A lone tryptophan sits on a helix at the edge of this site on a bacterial ROK family protein. Nearby, strands rich in glycine and leucine form a largely nonpolar surface, bordered by charged side chains and an acidic loop.

Target sequence: MPNLGFDIGGTNLRVLRLNDDGSSSALQQQQHPNEPEAIISIVVKLARTLIQETTESITTIGVGCAGHVLPTGVIKSSPNLPNFIDFPLKQILEEEIQTQVLVENDANCSAWAEYQIGAG

The starting design was a helical minibinder of 91 residues: SRERLKRALREAFDALVRASRALKASGGTEEARRAYRRALFGFVFAMADVAEAVGVEPRLPPEAVRALKAGRLTEESIRELRELVERVRSA

Modelled complex:
Amino acid sequence: MPNLGFDIGGTNLRVLRLNDDGSSSALQQQQHPNEPEAIISIVVKLARTLIQETTESITTIGVGCAGHVLPTGVIKSSPNLPNFIDFPLKQILEEEIQTQVLVENDANCSAWAEYQIGAG
Amino acid sequence: SRERLKRALREAFDALVRASRALKASGGTEEARRAYRRALFGFVFAMADVAEAVGVEPRLPPEAVRALKAGRLTEESIRELRELVERVRSA
Repeated sequence: MPNLGFDIGGTNLRVLRLNDDGSSSALQQQQHPNEPEAIISIVVKLARTLIQETTESITTIGVGCAGHVLPTGVIKSSPNLPNFIDFPLKQILEEEIQTQVLVENDANCSAWAEYQIGAG
Repeated sequence: SRERLKRALREAFDALVRASRALKASGGTEEARRAYRRALFGFVFAMADVAEAVGVEPRLPPEAVRALKAGRLTEESIRELRELVERVRSA
């Protein structure tokens, strides 16, 4: 089971690797200019570096962001990443990194759910 | 806020436990494995968020890490993880 993950926010992204001894490592935070090509470049560079630095096998990379993420890994829209409209994030990252990528919404407090409840 | 992060961590943990049990119940379908992986990363980042906010560096028990990576949480691992989660949320 892979243990490398990215969290892409509106101004920062984070990467984390969970080590076999239970510590987290490679937690890094970096600003990004909120442009798709730049975000992709940062993620790809960090992923390649972290894969090369570890003796643990990394076979799947997780990527989270707030928004409407389709099961195919396409970002339909994101309030924090406005230029990610119908954006094939999973496909692009898999092509660049050559590792399985799972893209998902931040499940803990979906703005979509709050919008649905509060719009009443 | 710190309270929102602590609440998110508890919710992420509960979702992880549910996803692990669903994975077992499904017999290991690929769809259930993907749902489990999403829940796992949600939990790990939620833990990192709270840990940073409260200034601690939690260490997951090694047996719990093995269970997490295998996608088969035992009741013992769930208990250990729950205790850690509550320690972090109480800091």

All structures and binding outcomes here were predicted by a model, and experiments might show something different. Each candidate was made from the best design so far, called the parent.

The first candidate carried A8I in helix 1 with F41W and F45M in helix 2, and came out level with the start in the prediction. Neither design could be placed reliably on the target, so there were no contacts to interpret. The start remained the parent.

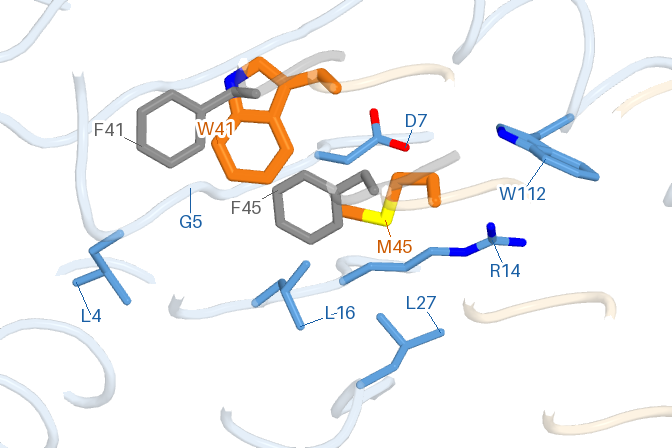
F45M and F41W near target L4, G5, D7, R14, L16, L27 and W112, with old side chains in gray, new ones in orange and target residues in blue. Each close-up shows one of several predicted models, with close polar atoms joined by dashes; a bond that most other predictions lack is treated as absent in the text.

F41L with F45L came out behind in the prediction. Both helix 2 rings became smaller aliphatic side chains, but the binder still had no dependable placement, and the loss went unexplained.

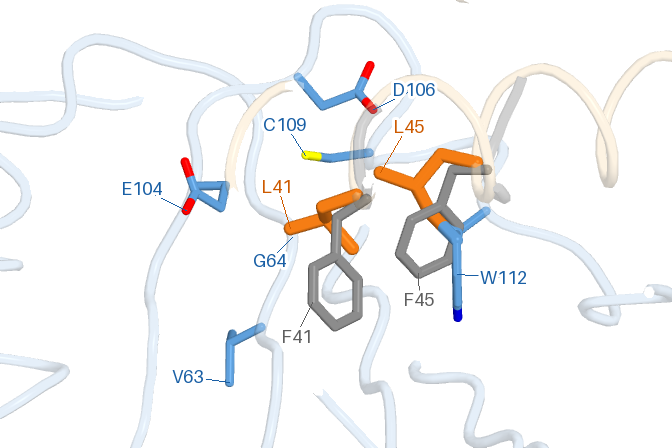
F45L and F41L, with the old binder laid onto the new pose, near target V63, G64, E104, D106, C109 and W112.

L40Y and V44I, both in helix 2, put the next candidate far ahead in the prediction. The binder now took up a defined position. Its Y40 lay against target M1 and P2 and hydrogen bonded to the P2 backbone, while I44 grazed target L16 and L18. Tyrosine offers a ring and a hydrogen-bonding tip, and isoleucine adds nonpolar bulk and suits a helix better than valine, so either could have helped. Both were carried forward.

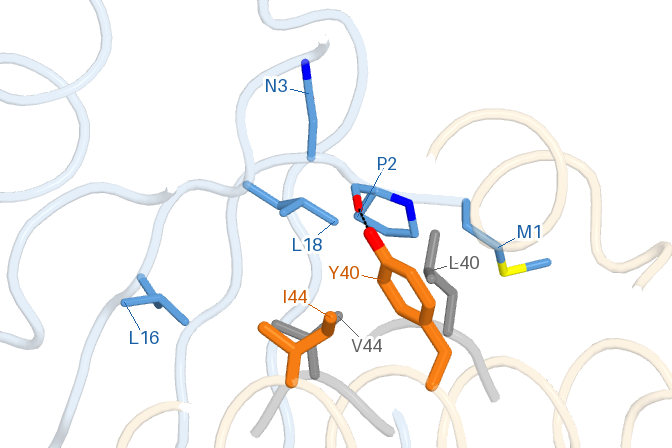
L40Y and V44I with target M1, P2, N3, L16 and L18.

With A22E in helix 1, A48Q in helix 2 and L60Y in the following loop, the candidate fell behind in the prediction. Binder E22 made no lasting contact. Q48 kept the alanine's contact with target L16 and added L27, and Y60 added target L18 while keeping its backbone bond to G22. However, binder F45 lost target L27, and binder R59 lost its salt bridge and hydrogen bond to target D21. Those losses may have outweighed the gains.

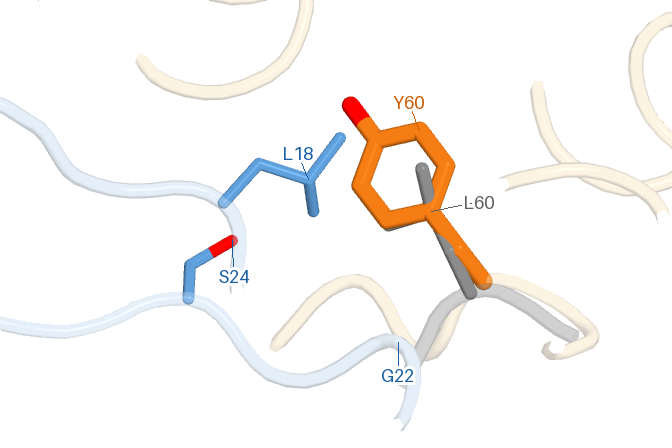
L60Y beside target L18, G22 and S24.

R37V, F41L and A53E, all in helix 2, came out ahead in the prediction. V37 kept the arginine's contacts with target M1, L102 and E104. The salt bridge to E104 passed to binder R34, which also bonded to the backbone of target V69. L41 touched only target G62, where phenylalanine had also reached P2 and G5, and E53 gained a hydrogen bond to target Y115. Smaller side chains may have seated the helix better, though no mutation was isolated. This candidate became the parent.

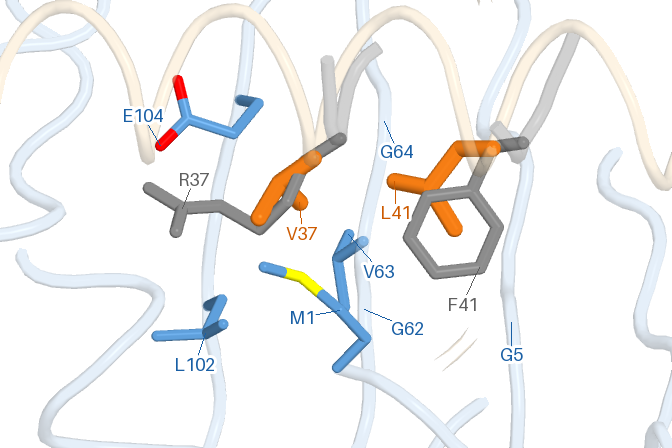
R37V and F41L among target M1, G5, G62, V63, G64, L102 and E104.

The pair L41R and R59E landed far behind in the prediction. R41 stayed against target G62 and added salt bridges to D7 and D106 and a bond to the F6 backbone. In the binder's loop, E59 lost the arginine's hold on target D21 and G22. Burying a charge at 41 may have cost more than its new partners repaid, and glutamate at 59 was probably repelled by the acidic target loop.

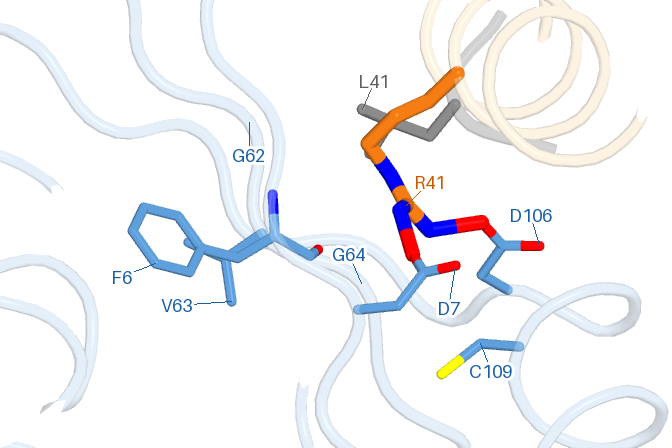
L41R with target F6, D7, G62, V63, G64, D106 and C109.

Next came Y40R, L60Y and, in helix 4, L84V, which together finished far behind in the prediction. R40 preserved the hydrogen bond to target P2 but not the ring's nonpolar contact with P2 and L18. Y60 reached target L18 but lost the backbone bond to G22, and binder position 84 stayed out of the interface. Poorer packing at 40 and a loosened loop were both plausible causes.

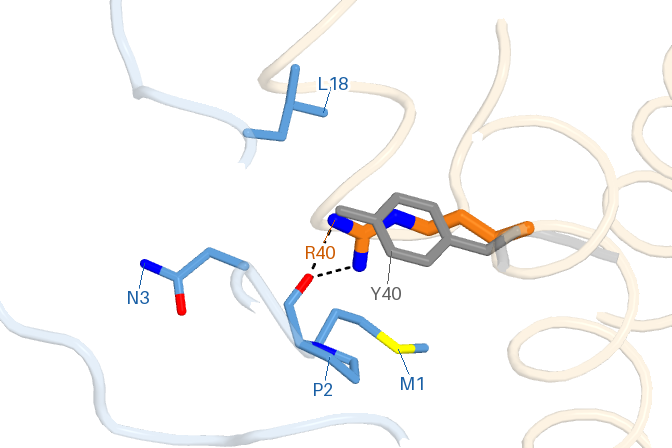
Y40R beside target M1, P2, N3 and L18.

Y36I and V37W in helix 2, with L68F in helix 3, came out far behind in the prediction. I36 lost target M1, which F68 now leaned against, and W37 left target M1, L102 and E104 for P2 and G62. The whole binder shifted, breaking the bonds from its R34 and K69 to the backbones of target V69 and M1. Tryptophan may have been too broad for a space that had accepted valine and flexible arginine.

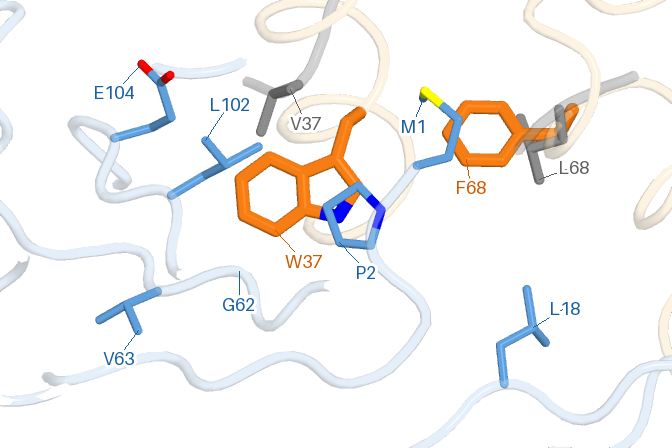
V37W and L68F with target M1, P2, L18, G62, V63, L102 and E104.

L5A in helix 1 with Y40L left the prediction about where it was, and the parent was kept. A5 lost target Y115, which binder R4 picked up. L40 still rested on target P2, without the tyrosine's hydrogen bond or its contact with L18. That bond therefore seemed dispensable in this background, which cautioned against crediting tyrosine alone for the earlier gain.

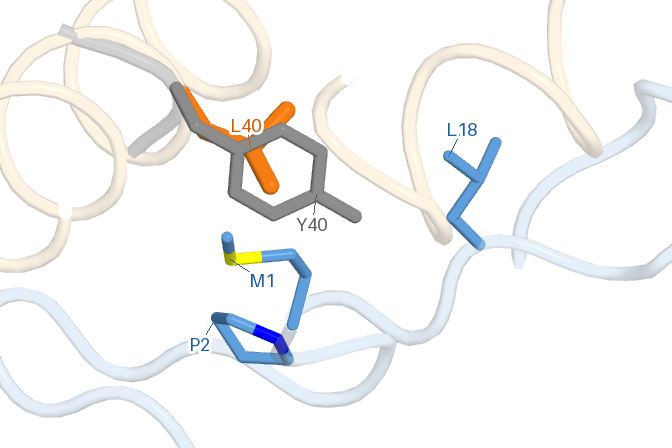
Y40L beside target M1, P2 and L18.

A candidate with R38L and F45N in helix 2 came out behind in the prediction. L38 gave up a salt bridge to target E104, though it reached L102, W112 and Q116. Binder F45 had spread across target G5, F6, D7, R14, V15, L16 and L27, whereas N45 hydrogen bonded to D7 and R14 and covered much less. The binder also moved on the target. The new polar bonds apparently did not make up for the lost ring and salt bridge.

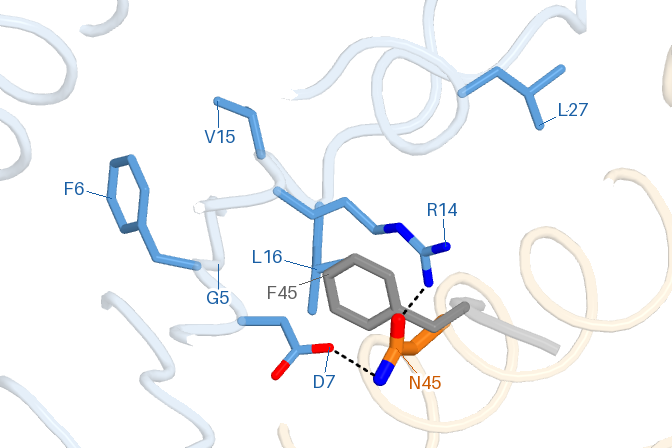
F45N over target G5, F6, D7, R14, V15, L16 and L27.

F45Y and L60R sent the candidate far behind in the prediction. Y45 kept the phenylalanine's neighbours and added bonds to the backbones of target G5, R14 and L16. R60 kept the backbone bond to target G22 but lay against L18. Meanwhile binder I44 and A48 came off target L16, and binder Y40 came off L18. Either the added hydroxyl or the charge beside a leucine could have disturbed this nonpolar patch.

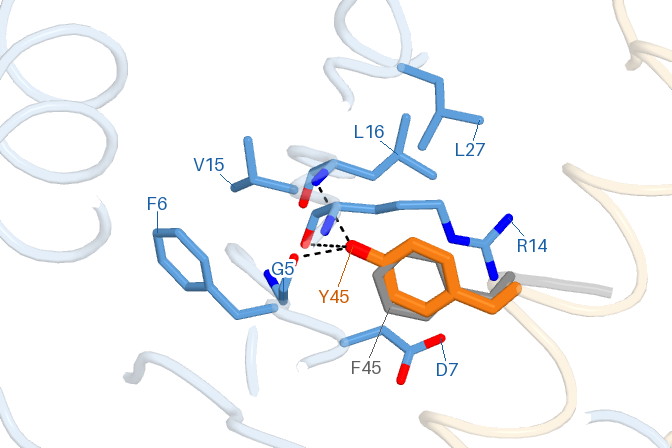
F45Y over target G5, F6, D7, R14, V15, L16 and L27.

Combining F45H, R59K and the helix 3 mutation K69G gave a candidate far behind in the prediction. It no longer had a reliable placement. In the parent, F45 had covered the target's strands, R59 had held target D21, and K69 had paired with target D20 and bonded to the M1 and L18 backbones. With all of these altered at once, the blame could not be divided.

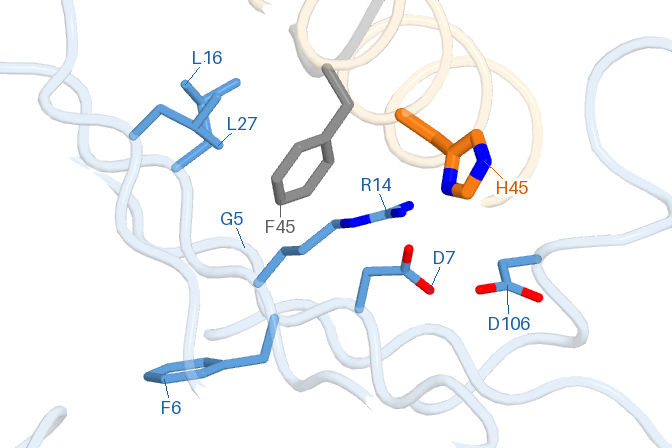
F45H with target G5, F6, D7, R14, L16, L27 and D106.

Y40R, I44V and L60Y came out far behind in the prediction. Locally little changed: R40 held target P2 but lost L18, V44 still met target L16, and Y60 kept target G22 while adding L18. Elsewhere, binder A48 lost target L16, and binder K69 lost its bonds to the target backbone. Both candidates pairing Y40R with L60Y had fared badly, so the smaller side chain at 44 could not be singled out.

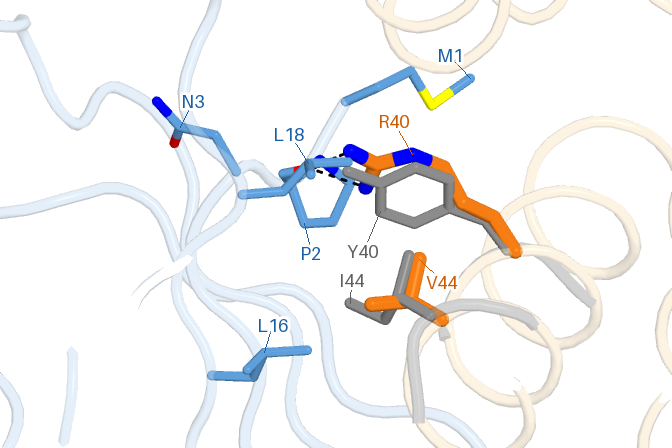
Y40R and I44V with target M1, P2, N3, L16 and L18.

R34N in helix 2 and P62Y in helix 3 placed the candidate behind the parent in the prediction. N34 still touched target E104, but lost the salt bridge, the bond to the V69 backbone and the contact with P71. Binder position 62 only brushed the acidic loop before and after, so the loss of arginine's reach and charge was the likelier cause.

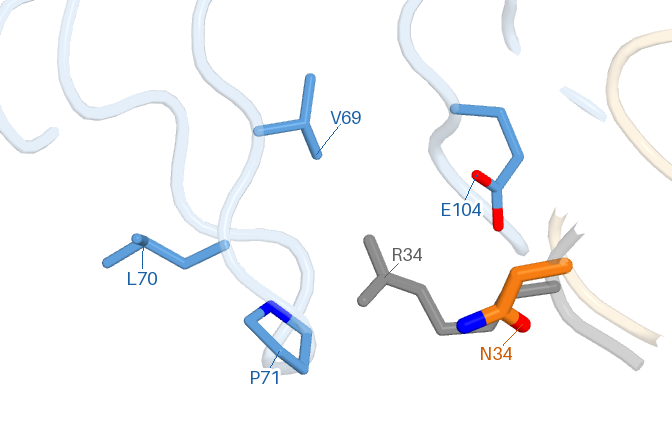
R34N near target V69, L70, P71 and E104.

For E53A with E63D in helix 3, the prediction was essentially a tie, and the parent stayed. A53 lost the hydrogen bond to target Y115, and binder position 63 had no lasting contact either way. This suggested that A53E had contributed little to the gain it shared with R37V and F41L.

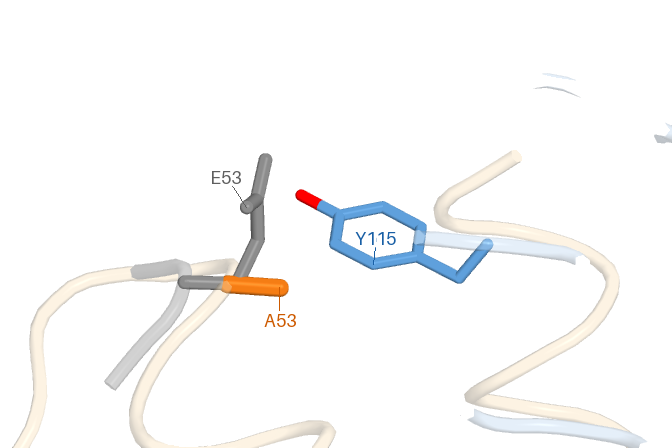
E53A beside target Y115.

L60Y with A70R in helix 3 came out about even in the prediction and was not kept. Y60 added target L18 and held its backbone bond to G22, while R70 only skimmed target M1. Binder R59 lost its bond to the target D21 backbone and its contact with G22. Tyrosine at 60 thus looked tolerable, pointing toward Y40R, alone or in combination, as the trouble where the two had appeared together.

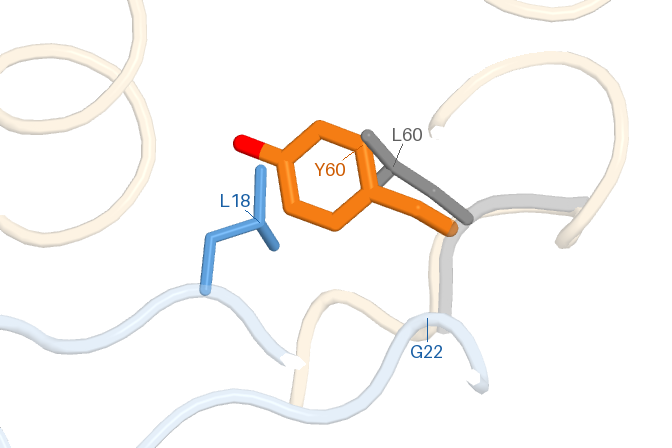
L60Y beside target L18 and G22.

R34N, I44F and L60F ended far behind in the prediction. N34 kept only a faint touch on target E104. F44 reached target L18 as well as L16, but binder Y40 and A48 lost those leucines, and F60 lost the backbone bond to target G22. The drop was larger than with the previous R34N candidate, so the added rings may have crowded the interface.

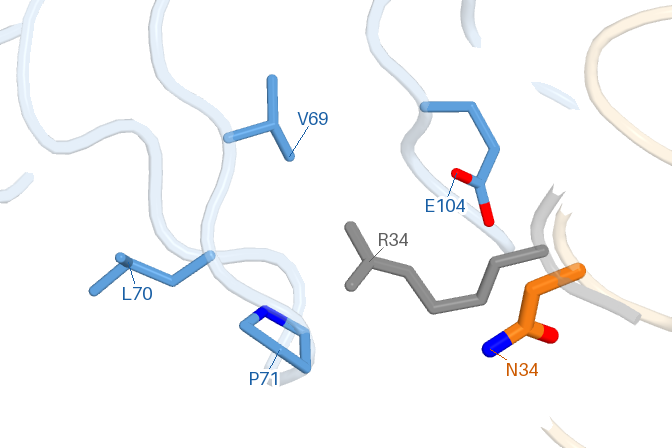
R34N with target V69, L70, P71 and E104.

The best design overall carried R37V, L40Y, F41L, V44I and A53E. It came out far ahead of the start in the prediction, with a confidently modelled interface.

Final sequence: SRERLKRALREAFDALVRASRALKASGGTEEARRAYVRAYLGFIFAMADVAEEVGVEPRLPPEAVRALKAGRLTEESIRELRELVERVRSA

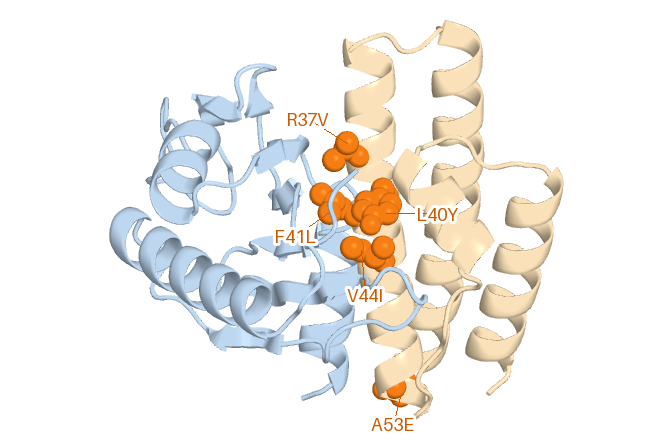
The whole final complex, with the target in pale blue, the binder in pale orange and side chains that differ from the start as orange spheres.

The predictions favored a binder that laid a nonpolar face of helix 2 across the target's strands. Phenylalanine at binder position 45 made the broadest contact, supported by modest aliphatic side chains: V37 by target L102, L41 over target G62, and I44 and A48 on target L16. Position 40 accepted tyrosine or leucine against target P2. Around this core, the favored design set long basic side chains against target acids, with R34 and R38 at E104, R59 at D21 and K69 at D20, while binder L60 paired its backbone with target G22. Binder positions 5 and 53 seemed to matter little.

The predictions disfavored candidates with arginine at 40 or 41, large rings at 37 or 44, polar replacements for F45, or the loss of the basic residues at the rim, although each of these came with other mutations. Extra hydrogen bonds and salt bridges in the core did not rescue candidates that gave up existing contacts.